# Editing a minibinder against dihydroneopterin aldolase

The starting design is a 63-residue minibinder modelled against dihydroneopterin aldolase from a Deltaproteobacteria bacterium.

Target sequence: MLTLVLSNISFRARHGATAAERRSLRRFEVDVEIDAVLRAAQSTDRLADTIDYRDIARVIIKVGKGKVHRLLEALARHMVDELAARIPAAAIRLEVRKLNPPGCPGRPLFAAVRLARTLRR

Starting binder: MEKIEIILKFKLPNTNDYGYLKLVITKKDGKTDVKVYPSDKEIKDLWKKNRKELLEFFKKFAF

Folding the sequences together gives this model.
């Protein structure tokens, strides 16, 4: 089993719970880990070549810059759904961070949703 | 099988350290259970002072 790690995939988007919030572009960051399910192989280099982590980044950015979501949980789930459809994975762990979220007591640097999905076999 | 966590990251005053407020969300039989884990006393105090507003933020922002 191979764990793929991509960190700090960044984009700007308008996801937000209120219409006023959705009028502003905000920075989002994504970290993702994927436990890829690989059958026994004769070469580790060939297994690595069959998994293109550029496609992982492209999926995340496409989802992140596409349909506007009200809830960060929904955005995270959409990303995990799309990744699970493309990669034979035992698990996907994804964190999406919304930087400088409006209207939060204490003015946090970010609010994030972590979604961990264990996939059935 | 999904596990969902919400994390807020704060810069702690007068330090180069960060504090975190984590919510762990469990959904069973149509019921949602939420557990809150402040990383330290400063974040625990922030949570206590702003409990209602933070709960509303979580429901509208990340949930």
């Amino acid at each position: 089993m191979l764990t793929l790690v991509l960190s700090n995939i960044s984009f700007r988007a308008r996801h937000g719970a209120t219409a006023a919030e959705r009028r502003s572009l905000r920075r989002f960051e994504v970290d993702v880990e994927i436990d890829a399910v690989l059958r026994a192989a004769q070469s580790t280099d060939r297994l690595a070549d069959t998994i293109d982590y550029r496609d992982i980044a492209r999926v995340i950015i496409k989802v992140g810059k596409g349909k506007v979501h009200r809830l960060l949980e929904a955005l995270a789930r959409h990303m995990v759904d799309e990744l699970a459809a493309r990669i034979p994975a035992a698990a996907i762990r994804l964190e999406v961070r919304k930087l400088n979220p409006p209207g939060c007591p204490g003015r946090p640097l970010f609010a994030a949703v972590r979604l961990a999905r264990t996939l059935r076999r | 099988m999904e596990k969902i966590e919400i994390i807020l990251k704060f810069k702690l005053p007068n330090t180069n350290d960060y504090g975190y407020l984590k919510l762990v969300i469990t959904k069973k039989d149509g019921k949602t259970d939420v557990k809150v884990y402040p990383s330290d006393k400063e974040i625990k105090d922030l949570w206590k002072k702003n409990r209602k507003e933070l709960l509303e933020f979580f429901k509208k922002f990340a949930f």

The binder's first strand runs antiparallel to the target strand from Leu109 to Thr118, joined to it by backbone hydrogen bonds. Its helix lies along the target loop from Pro101 to Pro108, and its C-terminal end meets target Leu72 and Glu73.

All structures and binding changes described here are computed, and none has been confirmed by measurement. Each variant is compared with the parent sequence, the best design up to that point.

## E2K, I7P and N50D

Relative to the parent sequence, E2K, I7P and N50D are predicted to strongly disfavor complex formation. The variant has no reliable pose, so any explanation rests on the old contacts. Binder Glu2 forms salt bridges with target Arg77 and Arg117, Ile7 pairs with target Ala112, and Asn50 rests on target Pro105. Proline lacks a backbone NH and may disrupt the strand pairing. The edits are dropped.

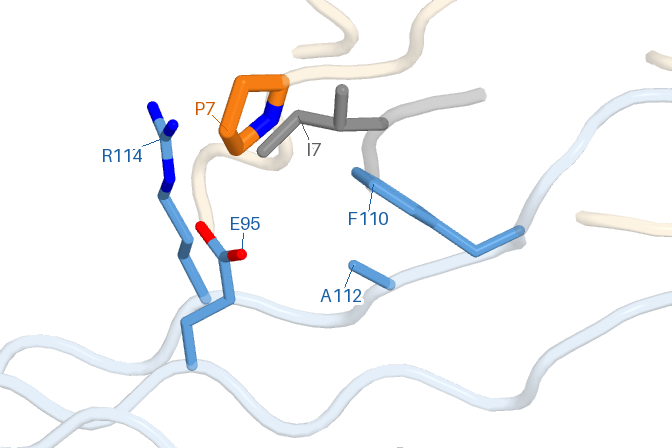
I7P, laid onto the parent's pose near target Phe110, Ala112 and Arg114, with the old side chain gray, the new one orange and target residues blue. Only one of the repeated predictions is pictured each time, with dashes for its possible hydrogen bonds; only those that persist from model to model count as bonds in the text.

## K9A, F10Y and F61L

The binder bearing K9A, F10Y and F61L is predicted to stick better than the parent. Binder Tyr10 adds a hydrogen bond to the backbone of target Pro105, plausibly through its hydroxyl, and reaches target Arg107. Leu61 gives up target Lys98 but gains a backbone hydrogen bond with Glu73, while Ala9 preserves the strand pairing. The new hydrogen bonds may share the credit. This variant becomes the parent sequence.

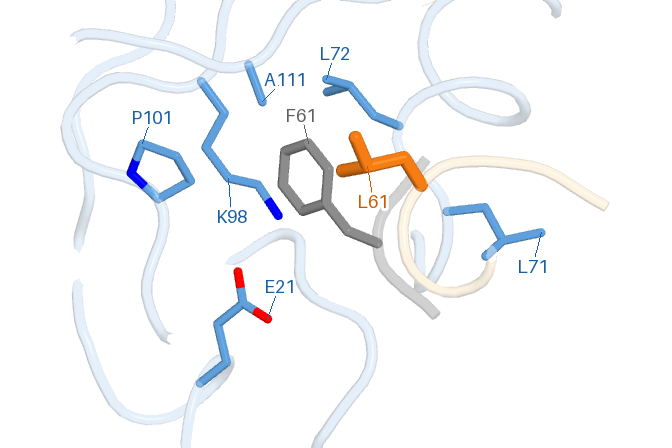
F61L beside target Leu72, Lys98 and Ala111.

## M1S, L54H and A62I

With M1S, L54H and A62I, the modelled grip neither tightens nor loosens. Binder Ser1 keeps the backbone bond to target Thr118, His54 still covers target Pro105, and Ile62 still meets target Glu73. Each replacement appears able to do its predecessor's job. The parent stays.

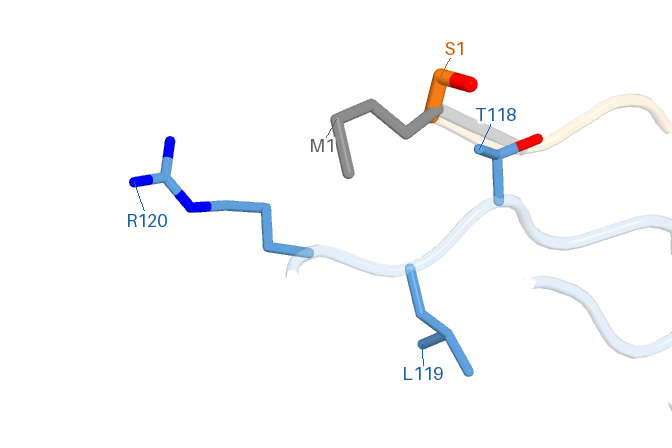
M1S beside target Thr118, Leu119 and Arg120.

## E5Q, L8H and F63L

In the model, E5Q, L8H and F63L seem to disfavor the complex greatly. Binder Gln5 loses the salt bridge to target Arg114, and Leu63 loses a backbone hydrogen bond to target Glu73. His8 trades target Cys104 for Pro108, while binder Phe57 parts from target Ala111. A polar ring may suit this largely nonpolar patch poorly, though its effect is not isolated. None of the edits is kept.

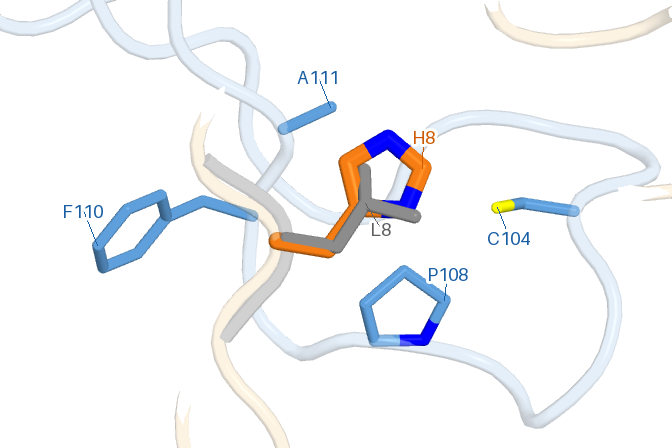
L8H among target Cys104, Pro108, Phe110 and Ala111.

## E2A and L61I

The binder carrying E2A and L61I is expected to stick about as well as the parent. Ala2 forfeits the salt bridges to target Arg77 and Arg117, and the strand's tip loses its pairing with target Ala116 and Thr118. Binder Ile61 leaves target Ala111 but retains its backbone bonds to Leu72 and Glu73. The tip thus appears to contribute little. The parent is unchanged.

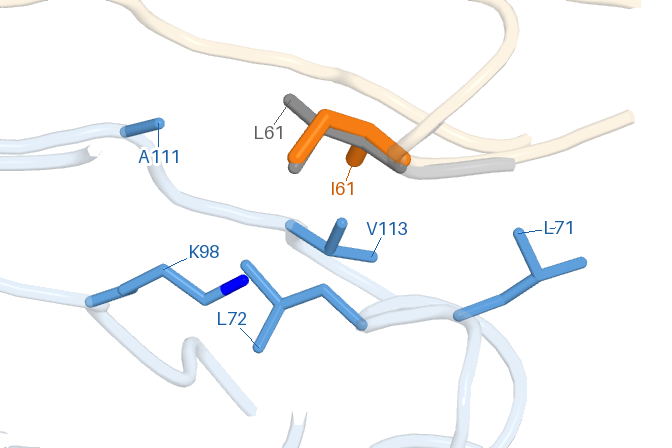
L61I near target Leu72, Ala111 and Val113.

## I4R and K59Y

The predicted grip of the I4R, K59Y variant loosens. Binder Ile4 packs against target Glu73; arginine adds a salt bridge there and reaches target Leu115, but also approaches the like charge of target Arg77. Crowding or repulsion may outweigh the new ion pair. Binder position 59 goes from grazing target Leu71 to having no lasting contact. Both edits are discarded.

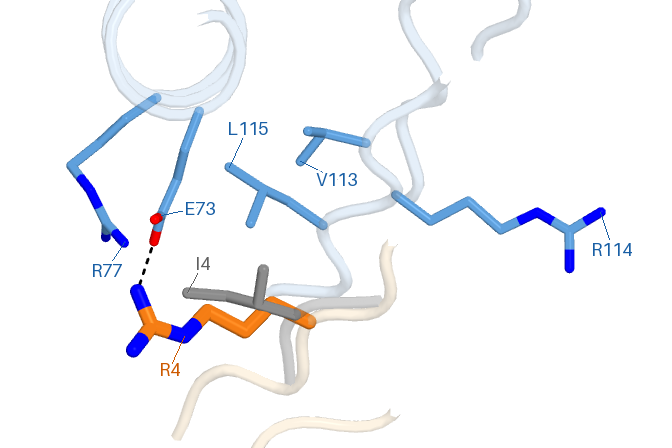
I4R near target Glu73, Arg77 and Leu115.

## F57I, L61Y and A62V

Together, F57I, L61Y and A62V are computed to disfavor association by a wide margin. Binder Phe57 spans target Pro101, Gly103, Cys104 and Ala111, whereas isoleucine reaches only Cys104 and Pro105. Tyr61 loses the backbone bond to target Leu72, and Val62 only brushes target Glu73. Losing the broad ring that bridges the target's loop and strand is a plausible cause. The parent stays.

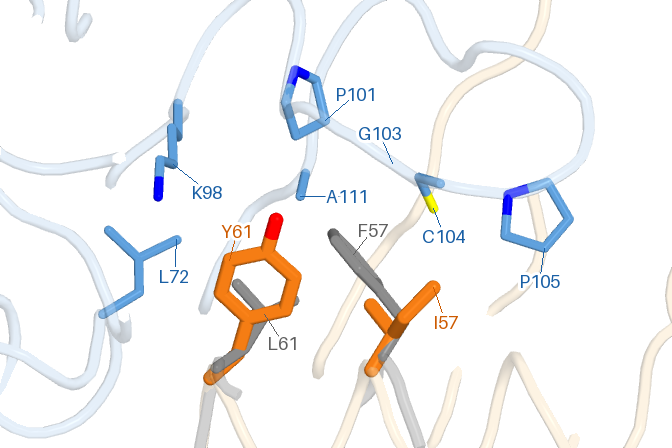
L61Y and F57I among target Leu72, Pro101, Gly103, Cys104 and Ala111.

## Y18F and K60R

With Y18F and K60R, the binder is predicted to hold on as well as the parent. Phe18, on the binder's second strand, still packs on target Leu109, so the hydroxyl seems dispensable. Arg60 stays against target Ala17 and adds a hydrogen bond to the backbone of target Gly103, without evident benefit. Neither edit is retained.

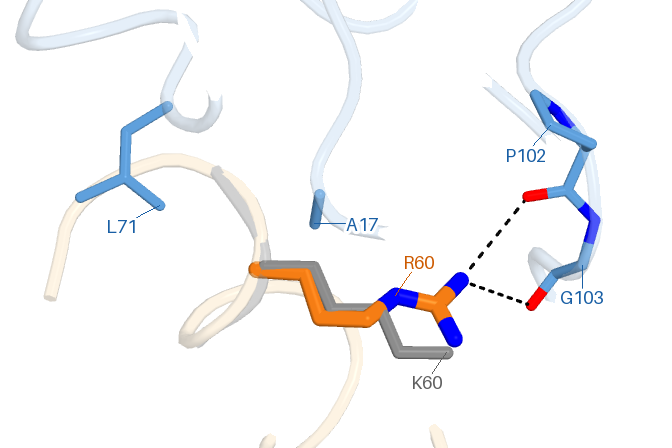
K60R near target Ala17, Pro102 and Gly103.

## M1S and I6L

The computed grip of the M1S, I6L variant tightens. Binder Ile6 scarcely reaches target Val113, but leucine, which branches farther from the backbone, packs against it. Binder Leu8 also regains target Pro108. Ser1 merely preserves the bond to target Thr118, making I6L the likelier contributor, although it is not tested alone. Both edits enter the parent sequence.

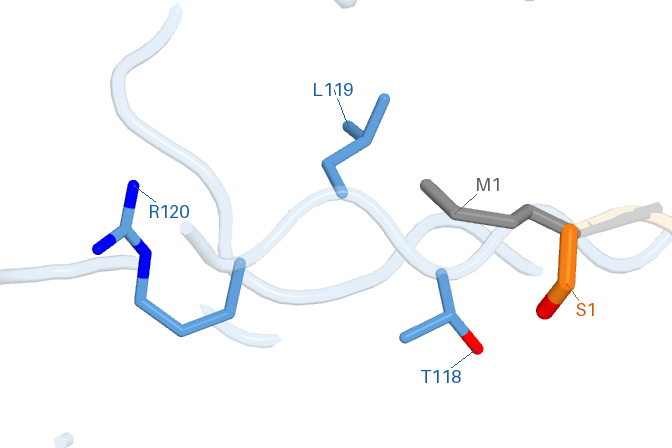
M1S next to target Thr118, Leu119 and Arg120.

## L8A, Y18R and L46R

Against the parent, L8A, Y18R and L46R are predicted to disfavor the complex sharply. Binder Leu8 packs on target Cys104, Pro108 and Ala111, a patch alanine is too short to cover. Arg18 abandons target Leu109, and Arg46 loses a marginal contact with target Gly106. The loss of nonpolar packing probably explains much of the decline. The edits are dropped.

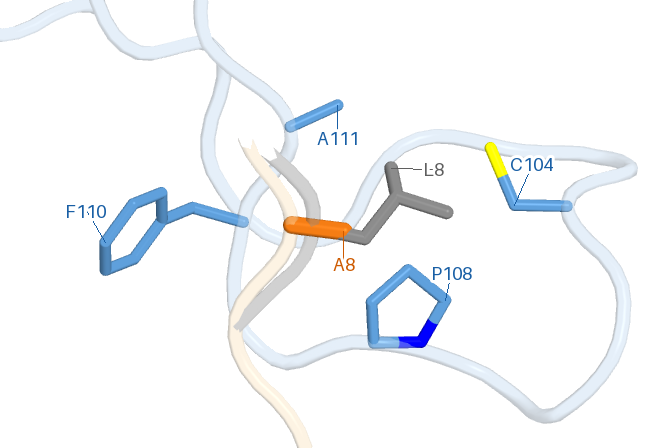
L8A facing target Cys104, Pro108 and Ala111.

## E5T and K60L

The binder bearing E5T and K60L sticks as well as the parent in the model. Binder Glu5 no longer forms a salt bridge with target Arg114 in this parent, and threonine supplies the same backbone pairing. Leu60 rests on target Ala17 as lysine does. Neither position appears to need its charge. The parent stays.

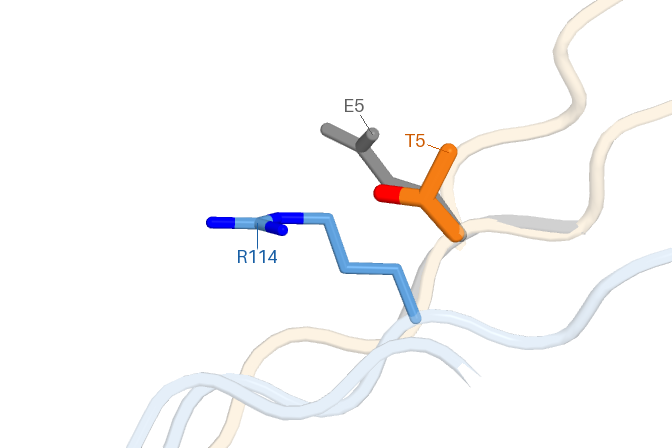
E5T opposite target Arg114.

## I4F and L54A

With I4F and L54A, the predicted grip loosens greatly. Binder Phe4 keeps target Glu73 and adds Leu115, while Ala54 all but loses target Pro105. Both enlargements at position 4 occur in variants that fare worse, hinting at limited room, but uncovering the proline could matter as much. Neither edit is carried forward.

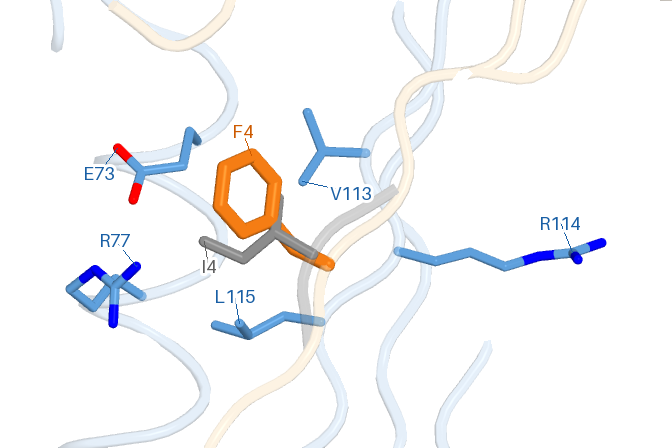
I4F near target Glu73, Arg77 and Leu115.

## E2R, K3E and K59E

The charge reversals E2R, K3E and K59E seem to leave modelled complex formation unaffected. Binder Arg2 loses the salt bridges to target Arg77 and Arg117, and Glu3 and Ser1 release target Ala116 and Thr118. Binder Glu59 remains marginal to target Leu71. Again the strand's tip detaches at little apparent cost. The parent is unchanged.

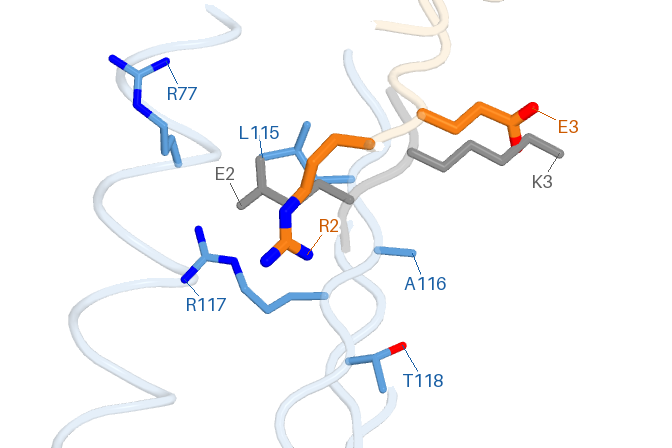
E2R and K3E near target Arg77, Ala116 and Arg117.

## E5V, N50R and E53H

The binder with E5V, N50R and E53H is expected to adhere about as well as the parent. Val5 maintains the backbone pairing with target Arg114. On the binder helix, Arg50 still touches target Pro105, while His53 largely withdraws from it. These positions seem permissive, and the parent stays.

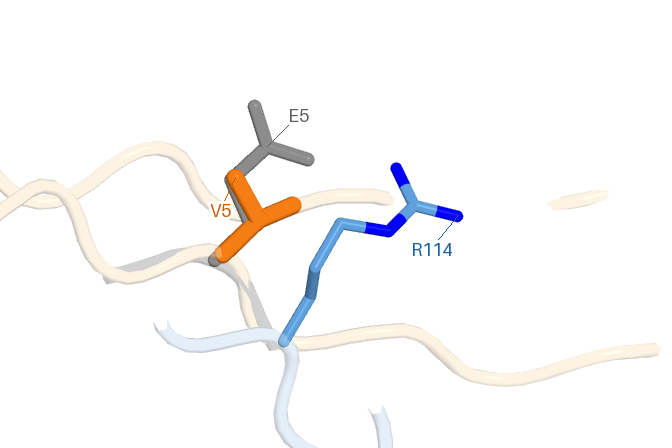
E5V opposite target Arg114.

## K3R, L8Q and A9M

The modelled grip of the K3R, L8Q, A9M variant loosens. Binder Arg3 and Met9 preserve their strand pairing, but Gln8 loses target Cys104, and binder Phe57 loses target Gly103. A polar amide is probably a poor substitute for leucine in this nonpolar patch. The edits are discarded.

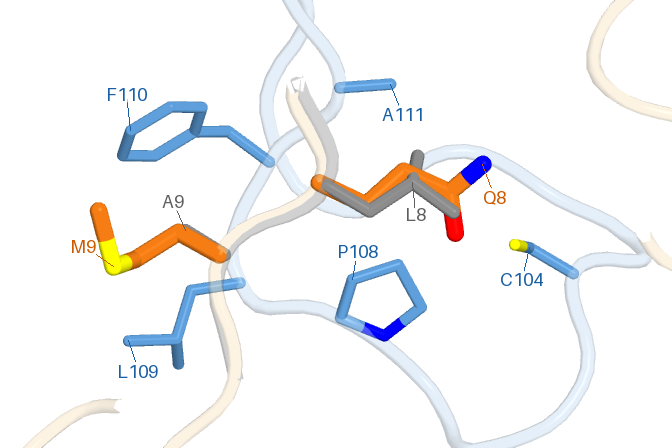
L8Q and A9M near target Cys104, Pro108, Phe110 and Ala111.

## K27R, K44R and F63Q

Relative to the parent, K27R, K44R and F63Q are predicted to favor complex formation. Binder Lys27 makes no lasting contact, whereas arginine reaches from the second strand to form a salt bridge with target Glu73, despite the nearby target Arg77. Binder Gln63 makes a backbone hydrogen bond to Glu73, where Phe63 only grazes target Leu71. Arg44 stays clear of the target. The bonds to Glu73 offer a plausible joint explanation, and all three edits join the parent sequence.

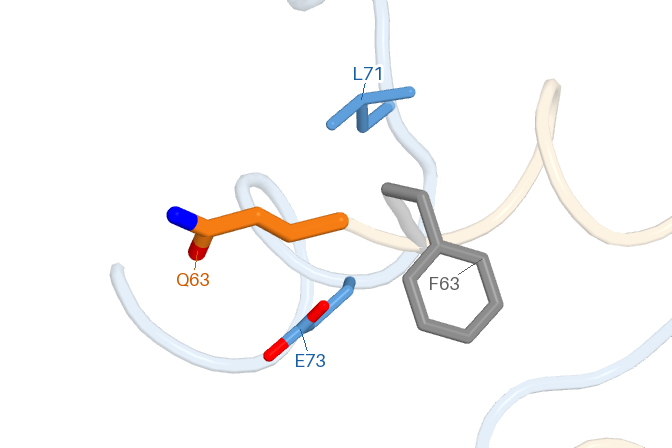
F63Q beside target Leu71 and Glu73.

## L8Y, Y18I and A62F

The binder bearing L8Y, Y18I and A62F is predicted to stick far worse than the parent. Each new side chain keeps its target partners, including Leu109 for Ile18 and Glu73 for Phe62. However, binder Leu6 loses target Val113, and binder Phe57 and Leu61 both lose target Ala111. Bulky Tyr8 may displace these neighbors, though the other edits could contribute. The parent stays.

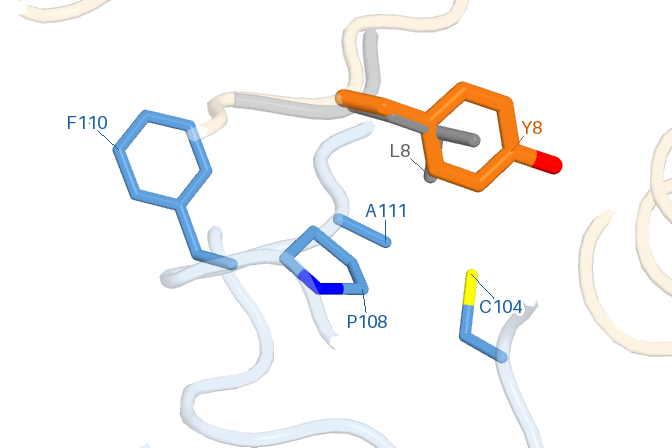
L8Y among target Cys104, Pro108, Phe110 and Ala111.

## What the target asks of a binder

The best design carries M1S, I6L, K9A, F10Y, K27R, K44R, F61L and F63Q. It is predicted to bind far better than the starting design, with a confidently modelled interface.

Final binder: SEKIELILAYKLPNTNDYGYLKLVITRKDGKTDVKVYPSDKEIRDLWKKNRKELLEFFKKLAQ

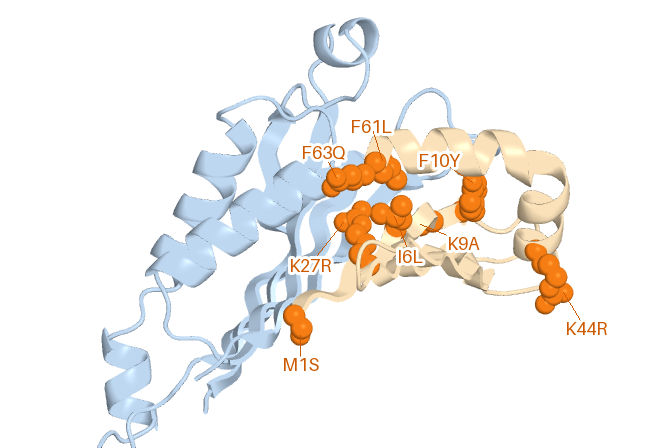
The final complex, with the target pale blue, the binder pale orange and side chains that differ from the start as orange spheres.

The predictions favor a binder strand paired along target Leu109 to Arg114, with nonpolar side chains gathered around target Ala111. Binder Leu8 is the clearest preference, since smaller, polar and aromatic replacements all occur in poorer variants, though always alongside other edits. Also favored are Leu6 against target Val113, the Phe57 ring bridging loop and strand, leucine or isoleucine at position 61 against target Leu72, and a substantial side chain at position 54 over target Pro105.

Around this core, the models favor Tyr10 bonding to the target loop, and Arg27 and Gln63 engaging target Glu73. Binder positions 1 to 3, 5, 50, 53 and 60 appear tolerant. The predictions argue against proline within the paired strand, enlarging Ile4, and trading close nonpolar packing for added bulk or charge.